Designing a nanobody against the Ycf40 protein of Cyanidioschyzon merolae

Target, Ycf40: MLVIYINGHLTLFKRVMTLQELLDFLKAPLHLITVELNGKVVPSGQWKSISLKSRDRLEIITFAPGG

Starting nanobody, numbered sequentially along the chain: QVQLVESGGGLVQAGDSLRLSCAASGRTDSILGMGWFRQALGKEREFVAVIVWSDGSPYYTDSVKGRFTISRDNAKNTVYLQMNSLKPEDTAVYYCARADGDYVTVTKPSSPGIYWGQGTQVTVSS

Modelled complex:
């Protein structure tokens, strides 16, 4: 089980995941986001190699086109 | 079918302690965690605490850290909330909650997969 903060909200997941798997599970718009893990930006090339652990803090920042 | 039975609410004075309990029935193989929310008069229901069912790890909202302790008895599918150093601001209906399924955002009361008890009143007078 994985227990993480996503944009300040505590979410419980039934299984452990990599950062890429989590983003796919949430159906995040991968081409429009910046991801910070525990205060550090994570480049998209690293998302598949990062295993999330409980108490991790994710910030998913979506860019709004034109606005 | 999930059913939640709460007990332990009451009227106390500031500085007192109370212990809430909640017994859950129904299937347990999909449980992610159990916890407590509260709703003060005229306010929205807010997250208080959750205990993760797989390992017993507790999580709290900031305003209760150090004063409230969530615990569980796996054999009884029961969760407890020990509330110490109660303040008038803690006055609310306290709802037991069970989080079920593949994932639940427990800090959002509207999240799918949260099952609610009937609530128990806690009133803290000054």
């Amino acid at each position: 089980m994985l227990v993480i903060y996503i944009n300040g909200h505590l979410t419980l997941f039934k299984r452990v995941m990599t950062l890429q798997e989590l983003l796919d599970f949430l159906k995040a718009p991968l081409h429009l986001i910046t991801v910070e893990l525990n205060g550090k930006v994570v480049p998209s090339g690293q998302w598949k190699s990062i295993s999330l652990k409980s108490r991790d803090r994710l910030e998913i920042i979506t860019f709004a086109p034109g606005g | 079918q999930v059913q939640l039975v709460e007990s332990g609410g009451g009227l106390v004075q500031a500085g007192d302690s109370l212990r809430l309990s909640c017994a859950a029935s129904g299937r347990t193989d999909s449980i992610l965690g159990m916890g407590w929310f509260r709703q003060a008069l005229g306010k929205e229901r807010e997250f208080v605490a959750v205990i993760v069912w797989s390992d017993g790890s507790p999580y709290y909202t900031d305003s209760v850290k150090g004063r409230f302790t969530i615990s569980r008895d796996n054999a009884k599918n029961t969760v407890y909330l020990q509330m110490n150093s109660l303040k008038p601001e803690d006055t609310a209906v306290y709802y037991c909650a069970r989080a079920d399924g593949d994932y639940v955002t427990v800090t959002k009361p509207s999240s799918p997969g949260i099952y609610w008890g009937q609530g128990t009143q806690v009133t803290v007078s000054s």

Every structure described here, and every gain, loss or lack of change, is a computational estimate rather than a measurement.

Variant 1. With p.Leu32Trp + p.Tyr59Met, predicted affinity falls sharply. In the starting design, Leu32 of CDR1 packs against the target's Met1, Leu12 and Lys14, while Tyr59 of CDR2 rests on its Val3, Leu10 and Arg55. The variant cannot be placed reliably on the target. Tryptophan may crowd the first site and methionine may cover the second poorly, but the pair cannot separate these effects.

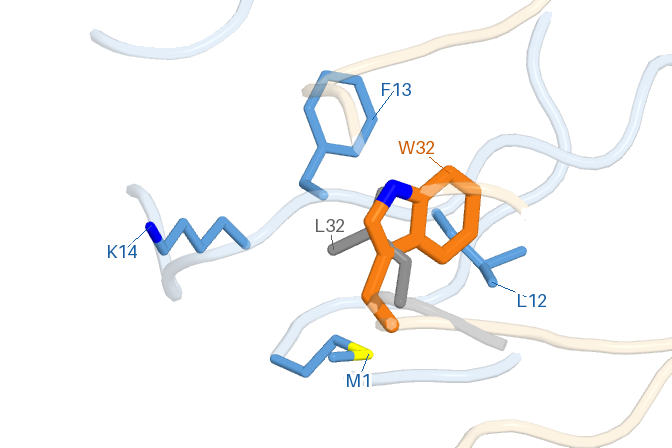
The p.Leu32Trp variant is laid onto the earlier design's pose near target Met1, Leu12, Phe13 and Lys14, with the old side chain gray, the new one orange and target residues blue. Dashes in these pictures mark polar contacts in a single prediction; a bond that most other predictions lack is treated as absent in the text.

Variant 2. Computed binding goes down steeply with p.Ile31Thr + p.Gly101Tyr. Ile31 in CDR1 only grazes the target's Met1, and Gly101 in CDR3 only grazes its Lys14, yet replacing them leaves no dependable model of the complex. Such faint contacts do not explain the loss. An altered loop shape is one possibility.

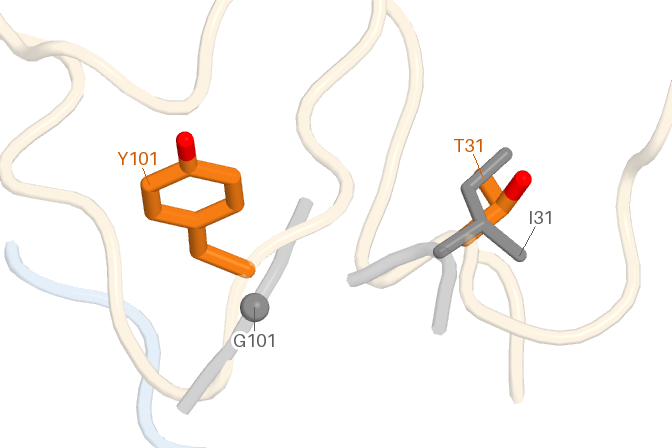
The changes p.Ile31Thr + p.Gly101Tyr are shown, with no target residue near enough to draw.

Variant 3. The pair p.Tyr59Phe + p.Thr107Ser makes the modelled interface deteriorate badly. Phe59 keeps the tyrosine's contacts with target Val3, Leu10 and Arg55. In CDR3, Ser107 retains a hydrogen bond to target His9 and packs against it, but gives up threonine's packing on target Leu10 and its hydrogen bond to that residue's backbone. The binder's framework Phe47 gains contact with Leu10, while its Ser54 leaves target Met1. The loosened hold at 107 may matter, though neither change is tested alone.

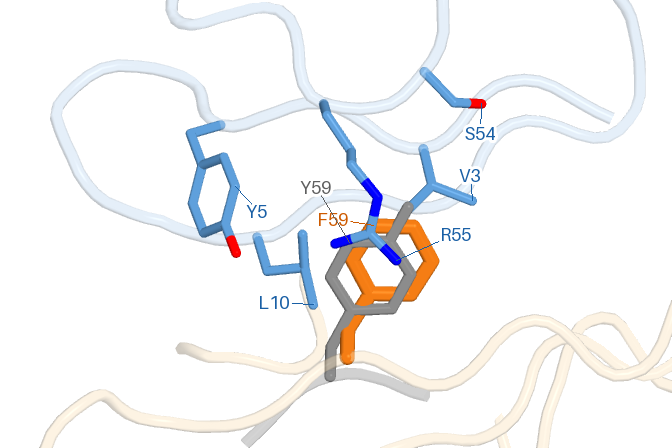
The change p.Tyr59Phe appears with target Val3, Tyr5, Leu10, Ser54 and Arg55.

Variant 4. Predicted affinity falls with p.Val52Leu. In CDR2, valine packs on the target's Val3, and the longer leucine reaches its Met1 and Leu12 as well. Touching more of the target does not guarantee a better fit: this position may have little room for a larger side chain.

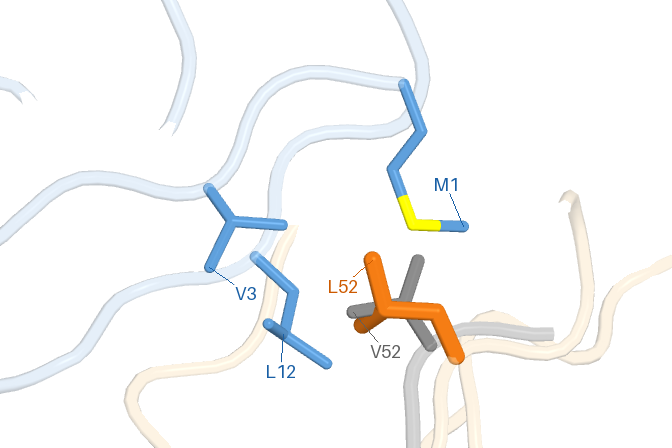
The change p.Val52Leu is shown beside target Met1, Val3 and Leu12.

Variant 5. Under p.Gly101Ser + p.Thr105Ile, computed binding goes down markedly. Ser101 makes no lasting contact with the target. In CDR3, Ile105 still packs on target His9 but lacks the hydroxyl with which threonine hydrogen-bonds to target Thr11. The binder's Ser54 also loses target Met1. The missing hydrogen bond is a plausible cost, but replacing the glycine could contribute too.

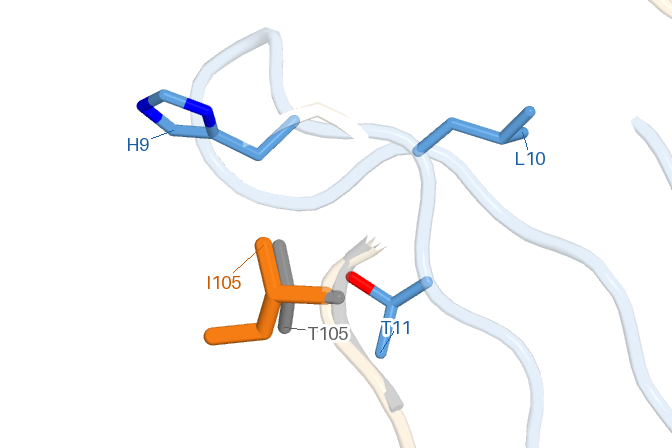
The change p.Thr105Ile is drawn with target His9, Leu10 and Thr11.

Variant 6. The single change p.Leu32Tyr brings a large fall in predicted affinity. Leucine fits against the target's Met1, Leu12 and Lys14, whereas tyrosine yields no trustworthy pose. A rigid ring with a polar tip probably cannot settle where the compact, nonpolar leucine sits.

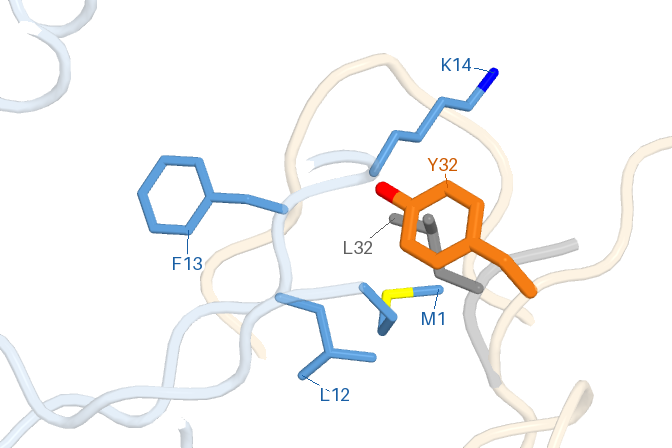
The change p.Leu32Tyr is shown near target Met1, Leu12, Phe13 and Lys14.

Variant 7. The modelled interface deteriorates with p.Tyr103Leu. Both side chains at this CDR3 position meet the target's Thr11 and Phe13, on a strand, and Phe25, in a helix. Since the partners are the same, the difference may lie in how well they are covered. A broad aromatic ring offers the two phenylalanines more surface than leucine does.

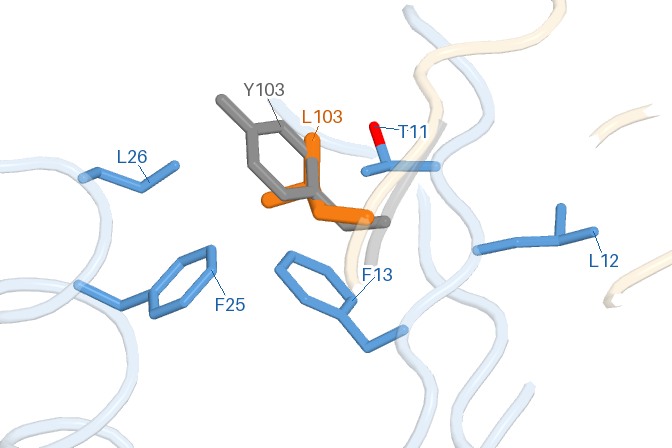
The change p.Tyr103Leu appears with target Thr11, Leu12, Phe13, Phe25 and Leu26.

Variant 8. With p.Ser30Asn + p.Tyr103Phe, predicted affinity holds about level. In CDR1, Ser30 has no persistent target contact, whereas Asn30 hydrogen-bonds to target Lys14. Phe103 preserves the packing on target Thr11, Phe13 and Phe25. This suggests that the ring at 103 matters more than its hydroxyl, although the two changes could offset each other. The starting design remains the best design so far.

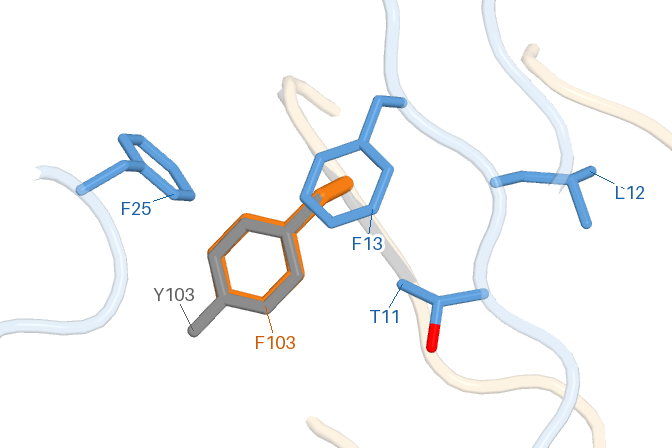
The change p.Tyr103Phe is drawn with target Thr11, Leu12, Phe13 and Phe25.

Variant 9. Taken alone, p.Leu32Trp sends computed binding far down. Leucine's packing on target Met1, Leu12 and Lys14 gives way to a complex that cannot be modelled with confidence. This change is therefore enough to produce a loss like that of variant 1, probably through its bulk, and the effect of methionine at 59 stays unknown.

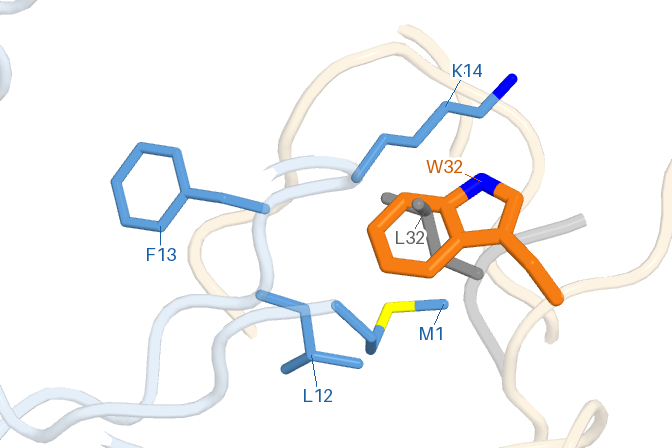
The change p.Leu32Trp is shown near target Met1, Leu12, Phe13 and Lys14.

Variant 10. With p.Val50Ile + p.Val106Phe, predicted affinity rises. Val50 in CDR2 scarcely reaches the target's Leu10 and Leu12, while the longer isoleucine packs on both. In CDR3, Phe106 keeps the backbone hydrogen bond and packing with Leu10 but no longer touches Leu12. Nearby contacts shift: the binder's Phe47 gains Leu10, its Asp102 packs on target Lys14, and its Tyr59 trades Leu10 for target Ser54. Binder Val52 leaves target Val3, and binder Ser54 leaves target Met1. Fuller hydrophobic packing around the two leucines may explain the gain, which belongs to the pair. Both changes are carried forward in the best design so far.

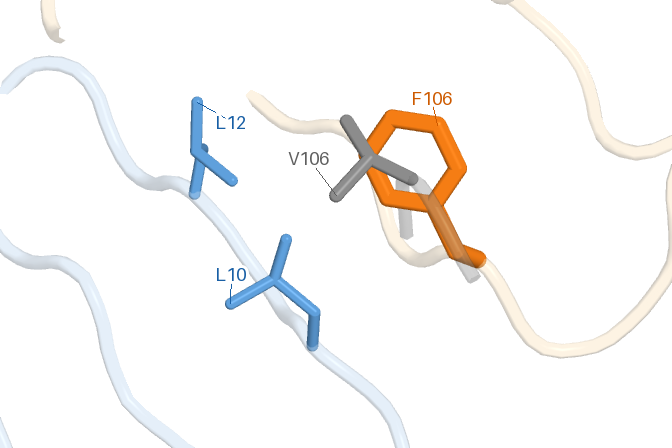
The change p.Val106Phe appears beside target Leu10 and Leu12.

Variant 11. The modelled interface deteriorates greatly with p.Leu32Gln. Glutamine holds on to target Met1 but loses Leu12 and Lys14. Despite some new contacts with target His9 and Leu10, the binder's Ile50 leaves Leu10, its Tyr59 leaves target Ser54, and its Thr105 loses the hydrogen bond to target Thr11. A polar amide seems a poor match for this greasy patch, so position 32 appears sensitive to polarity as well as size.

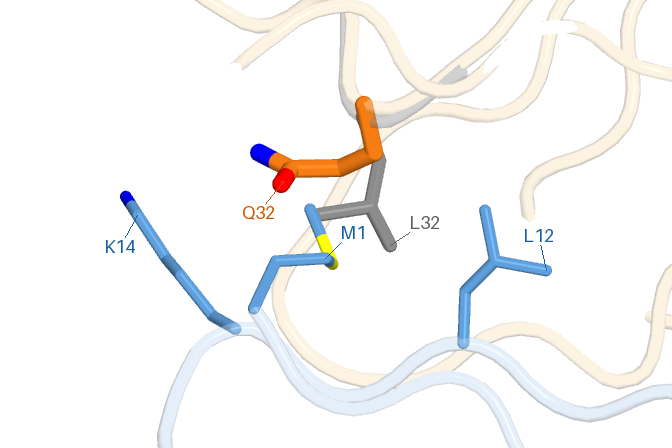
The change p.Leu32Gln is drawn with target Met1, Leu12 and Lys14.

Variant 12. Computed binding goes up with p.Thr107Arg. In the best design so far, Thr107 only packs on the target's His9, without the hydrogen bonds it makes in the starting design. Arginine packs on the same residue. Its long chain and flat guanidinium group may lie well against the histidine ring, though the contacts alone do not explain the gain. Arg107 joins Ile50 and Phe106 in the best design so far.

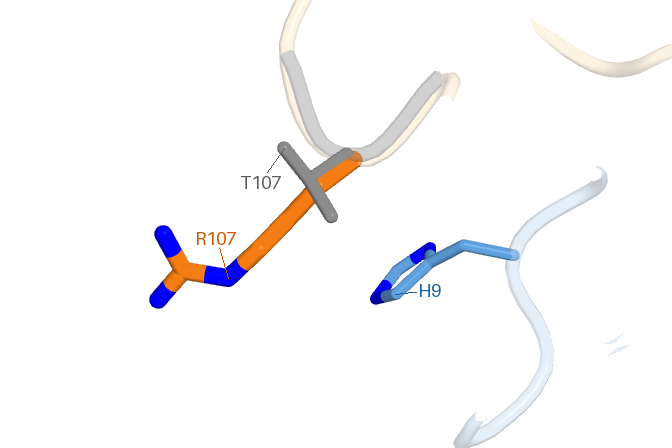
The change p.Thr107Arg is shown beside target His9.

Variant 13. For p.Val52Tyr, predicted affinity falls a long way. Val52 now packs on target Met1, and tyrosine does the same, but its neighbours suffer. The binder's Pro58 loses its backbone hydrogen bond to target Arg55, Ile50 loses target Leu10, and Thr105 loses its hydrogen bond to target Thr11, although Phe106 gains target Leu12. Together with variant 4, this suggests that extra bulk at 52 disturbs the surrounding fit.

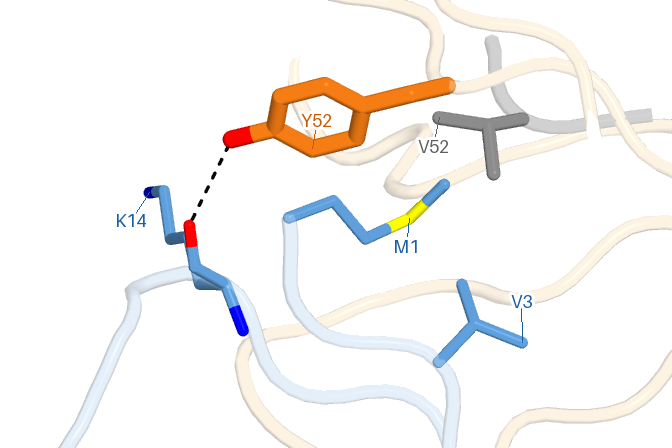
The change p.Val52Tyr appears with target Met1, Val3 and Lys14.

Variant 14. Introduced alongside Ile50, Phe106 and Arg107, p.Leu32Trp makes computed binding go down drastically. Leucine still packs on target Met1, Leu12 and Lys14 in the best design so far, and tryptophan again leaves the pose uncertain. The gains elsewhere apparently make no room for it.

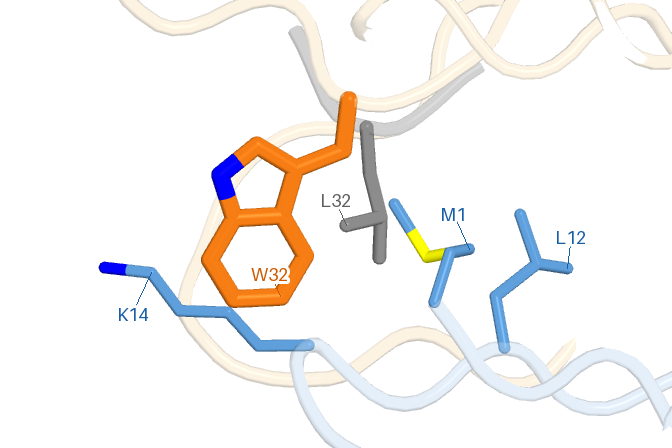
The change p.Leu32Trp is drawn near target Met1, Leu12 and Lys14.

Variant 15. Combining p.Phe106Trp + p.Arg107Lys, the modelled interface deteriorates severely. Trp106 keeps the backbone hydrogen bond and packing with target Leu10 and adds target Leu12. Lys107, like arginine, packs on target His9. No lost contact accounts for the result. Tryptophan may be too large, or lysine may lack a useful flat surface despite carrying the same charge as arginine.

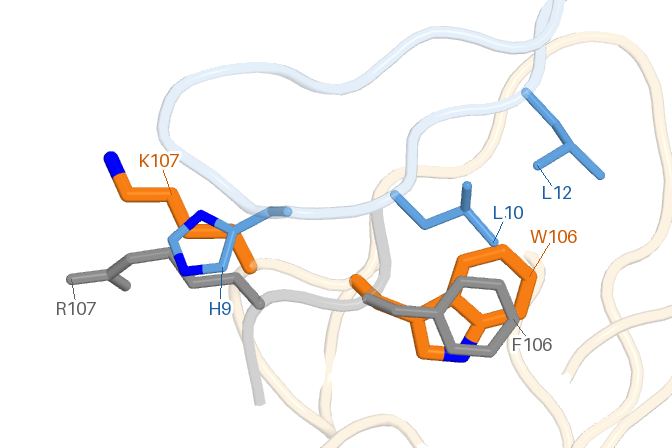
The changes p.Phe106Trp + p.Arg107Lys are shown with target His9, Leu10 and Leu12.

Variant 16. Predicted affinity falls steeply with p.Tyr103Val. Tyrosine here spans the target's Thr11, Phe13, Phe25 and Leu26, while the short valine reaches only the phenylalanines. Along with the milder loss for leucine and the apparent tolerance of phenylalanine, this points to a site that needs a broad ring to bridge strand and helix.

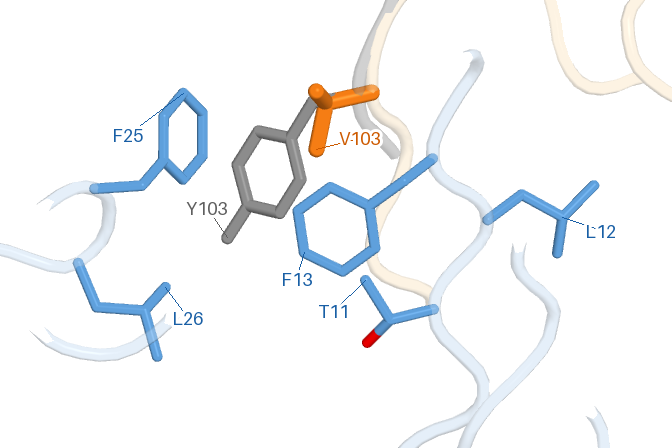
The change p.Tyr103Val appears with target Thr11, Leu12, Phe13, Phe25 and Leu26.

Variant 17. With p.Gly101Lys, computed binding goes down. Glycine just brushes the target's Lys14, and the new lysine finds no stable partner. Placing a positive charge near Lys14 could be unfavorable. However, tyrosine and serine at 101 also occur in variants that lose ground, so a broader possibility is that CDR3 needs glycine's backbone freedom.

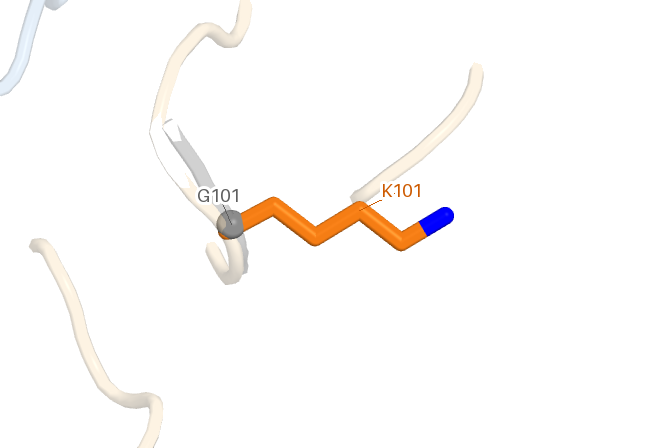
The change p.Gly101Lys is shown, with no target residue close enough to appear.

Variant 18. The pair p.Ile50Val + p.Phe106Trp produces a large fall in predicted affinity. Val50 keeps target Leu10 but loses target Leu12. Trp106 retains the backbone hydrogen bond to Leu10 without packing on it. The binder's Tyr59 shifts from target Ser54 to Leu10, and its Thr105 stops packing on target Thr11. Poorer coverage of the leucines is a likely cause. Tryptophan at 106 is shared with variant 15, which casts suspicion on it without isolating its effect.

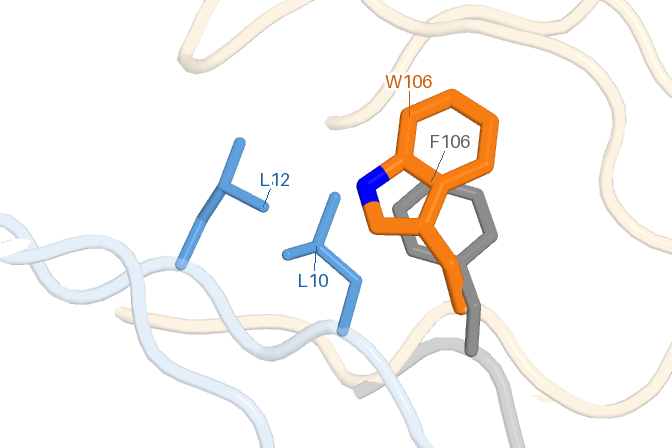
The change p.Phe106Trp is drawn beside target Leu10 and Leu12.

Variant 19. The modelled interface is essentially unchanged by p.Tyr59His. Histidine keeps the packing on target Val3 and Arg55 but loses tyrosine's packing and hydrogen bond with target Ser54. Those lost contacts thus appear dispensable, and a smaller ring seems sufficient. The best design so far keeps Tyr59.

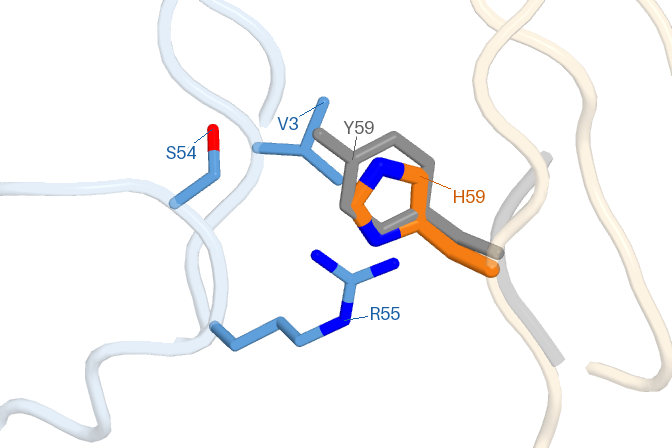
The change p.Tyr59His appears with target Val3, Ser54 and Arg55.

The best design overall is variant 12, which carries p.Val50Ile + p.Val106Phe + p.Thr107Arg. Its predicted affinity is far above that of the starting design, and its interface is modelled with confidence.

Final nanobody: QVQLVESGGGLVQAGDSLRLSCAASGRTDSILGMGWFRQALGKEREFVAIIVWSDGSPYYTDSVKGRFTISRDNAKNTVYLQMNSLKPEDTAVYYCARADGDYVTFRKPSSPGIYWGQGTQVTVSS

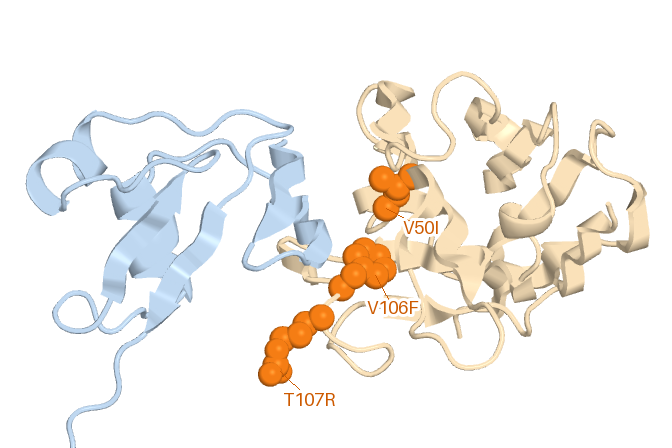
The whole final complex is shown with the target pale blue, the binder pale orange and the side chains that differ from the start as orange spheres.

The predictions favor a binder whose CDR3 runs along the target strand that begins at His9. Backbone hydrogen bonds join binder Asp102, Val104 and Phe106 to target Lys14, Leu12 and Leu10, respectively, and Asp102 adds a salt bridge to Lys14. In the same loop, the models prefer an aromatic ring at 103 over the target's Phe13 and Phe25, and arginine at 107 against its His9. Gly101 is worth keeping, as is Thr105 with its hydrogen bond to target Thr11, though the evidence for threonine comes from a paired change.

Around that strand, the predictions favor hydrophobic side chains of well-matched size. Leu32 suits the patch formed by target Met1, Leu12 and Lys14. Ile50 and Phe106 together cover the target's Leu10 and Leu12, with framework Phe47 alongside, and a small valine suits position 52. Tyrosine or histidine serves at 59 against target Val3 and Arg55, next to the backbone hydrogen bond from binder Pro58 to Arg55.

The computed results argue against aromatic or polar replacements at 32, larger side chains at 52, aliphatic ones at 103 and lysine at 101. Less certainly, they also disfavor tryptophan at 106. An added contact seems to help only when the surrounding fit survives it.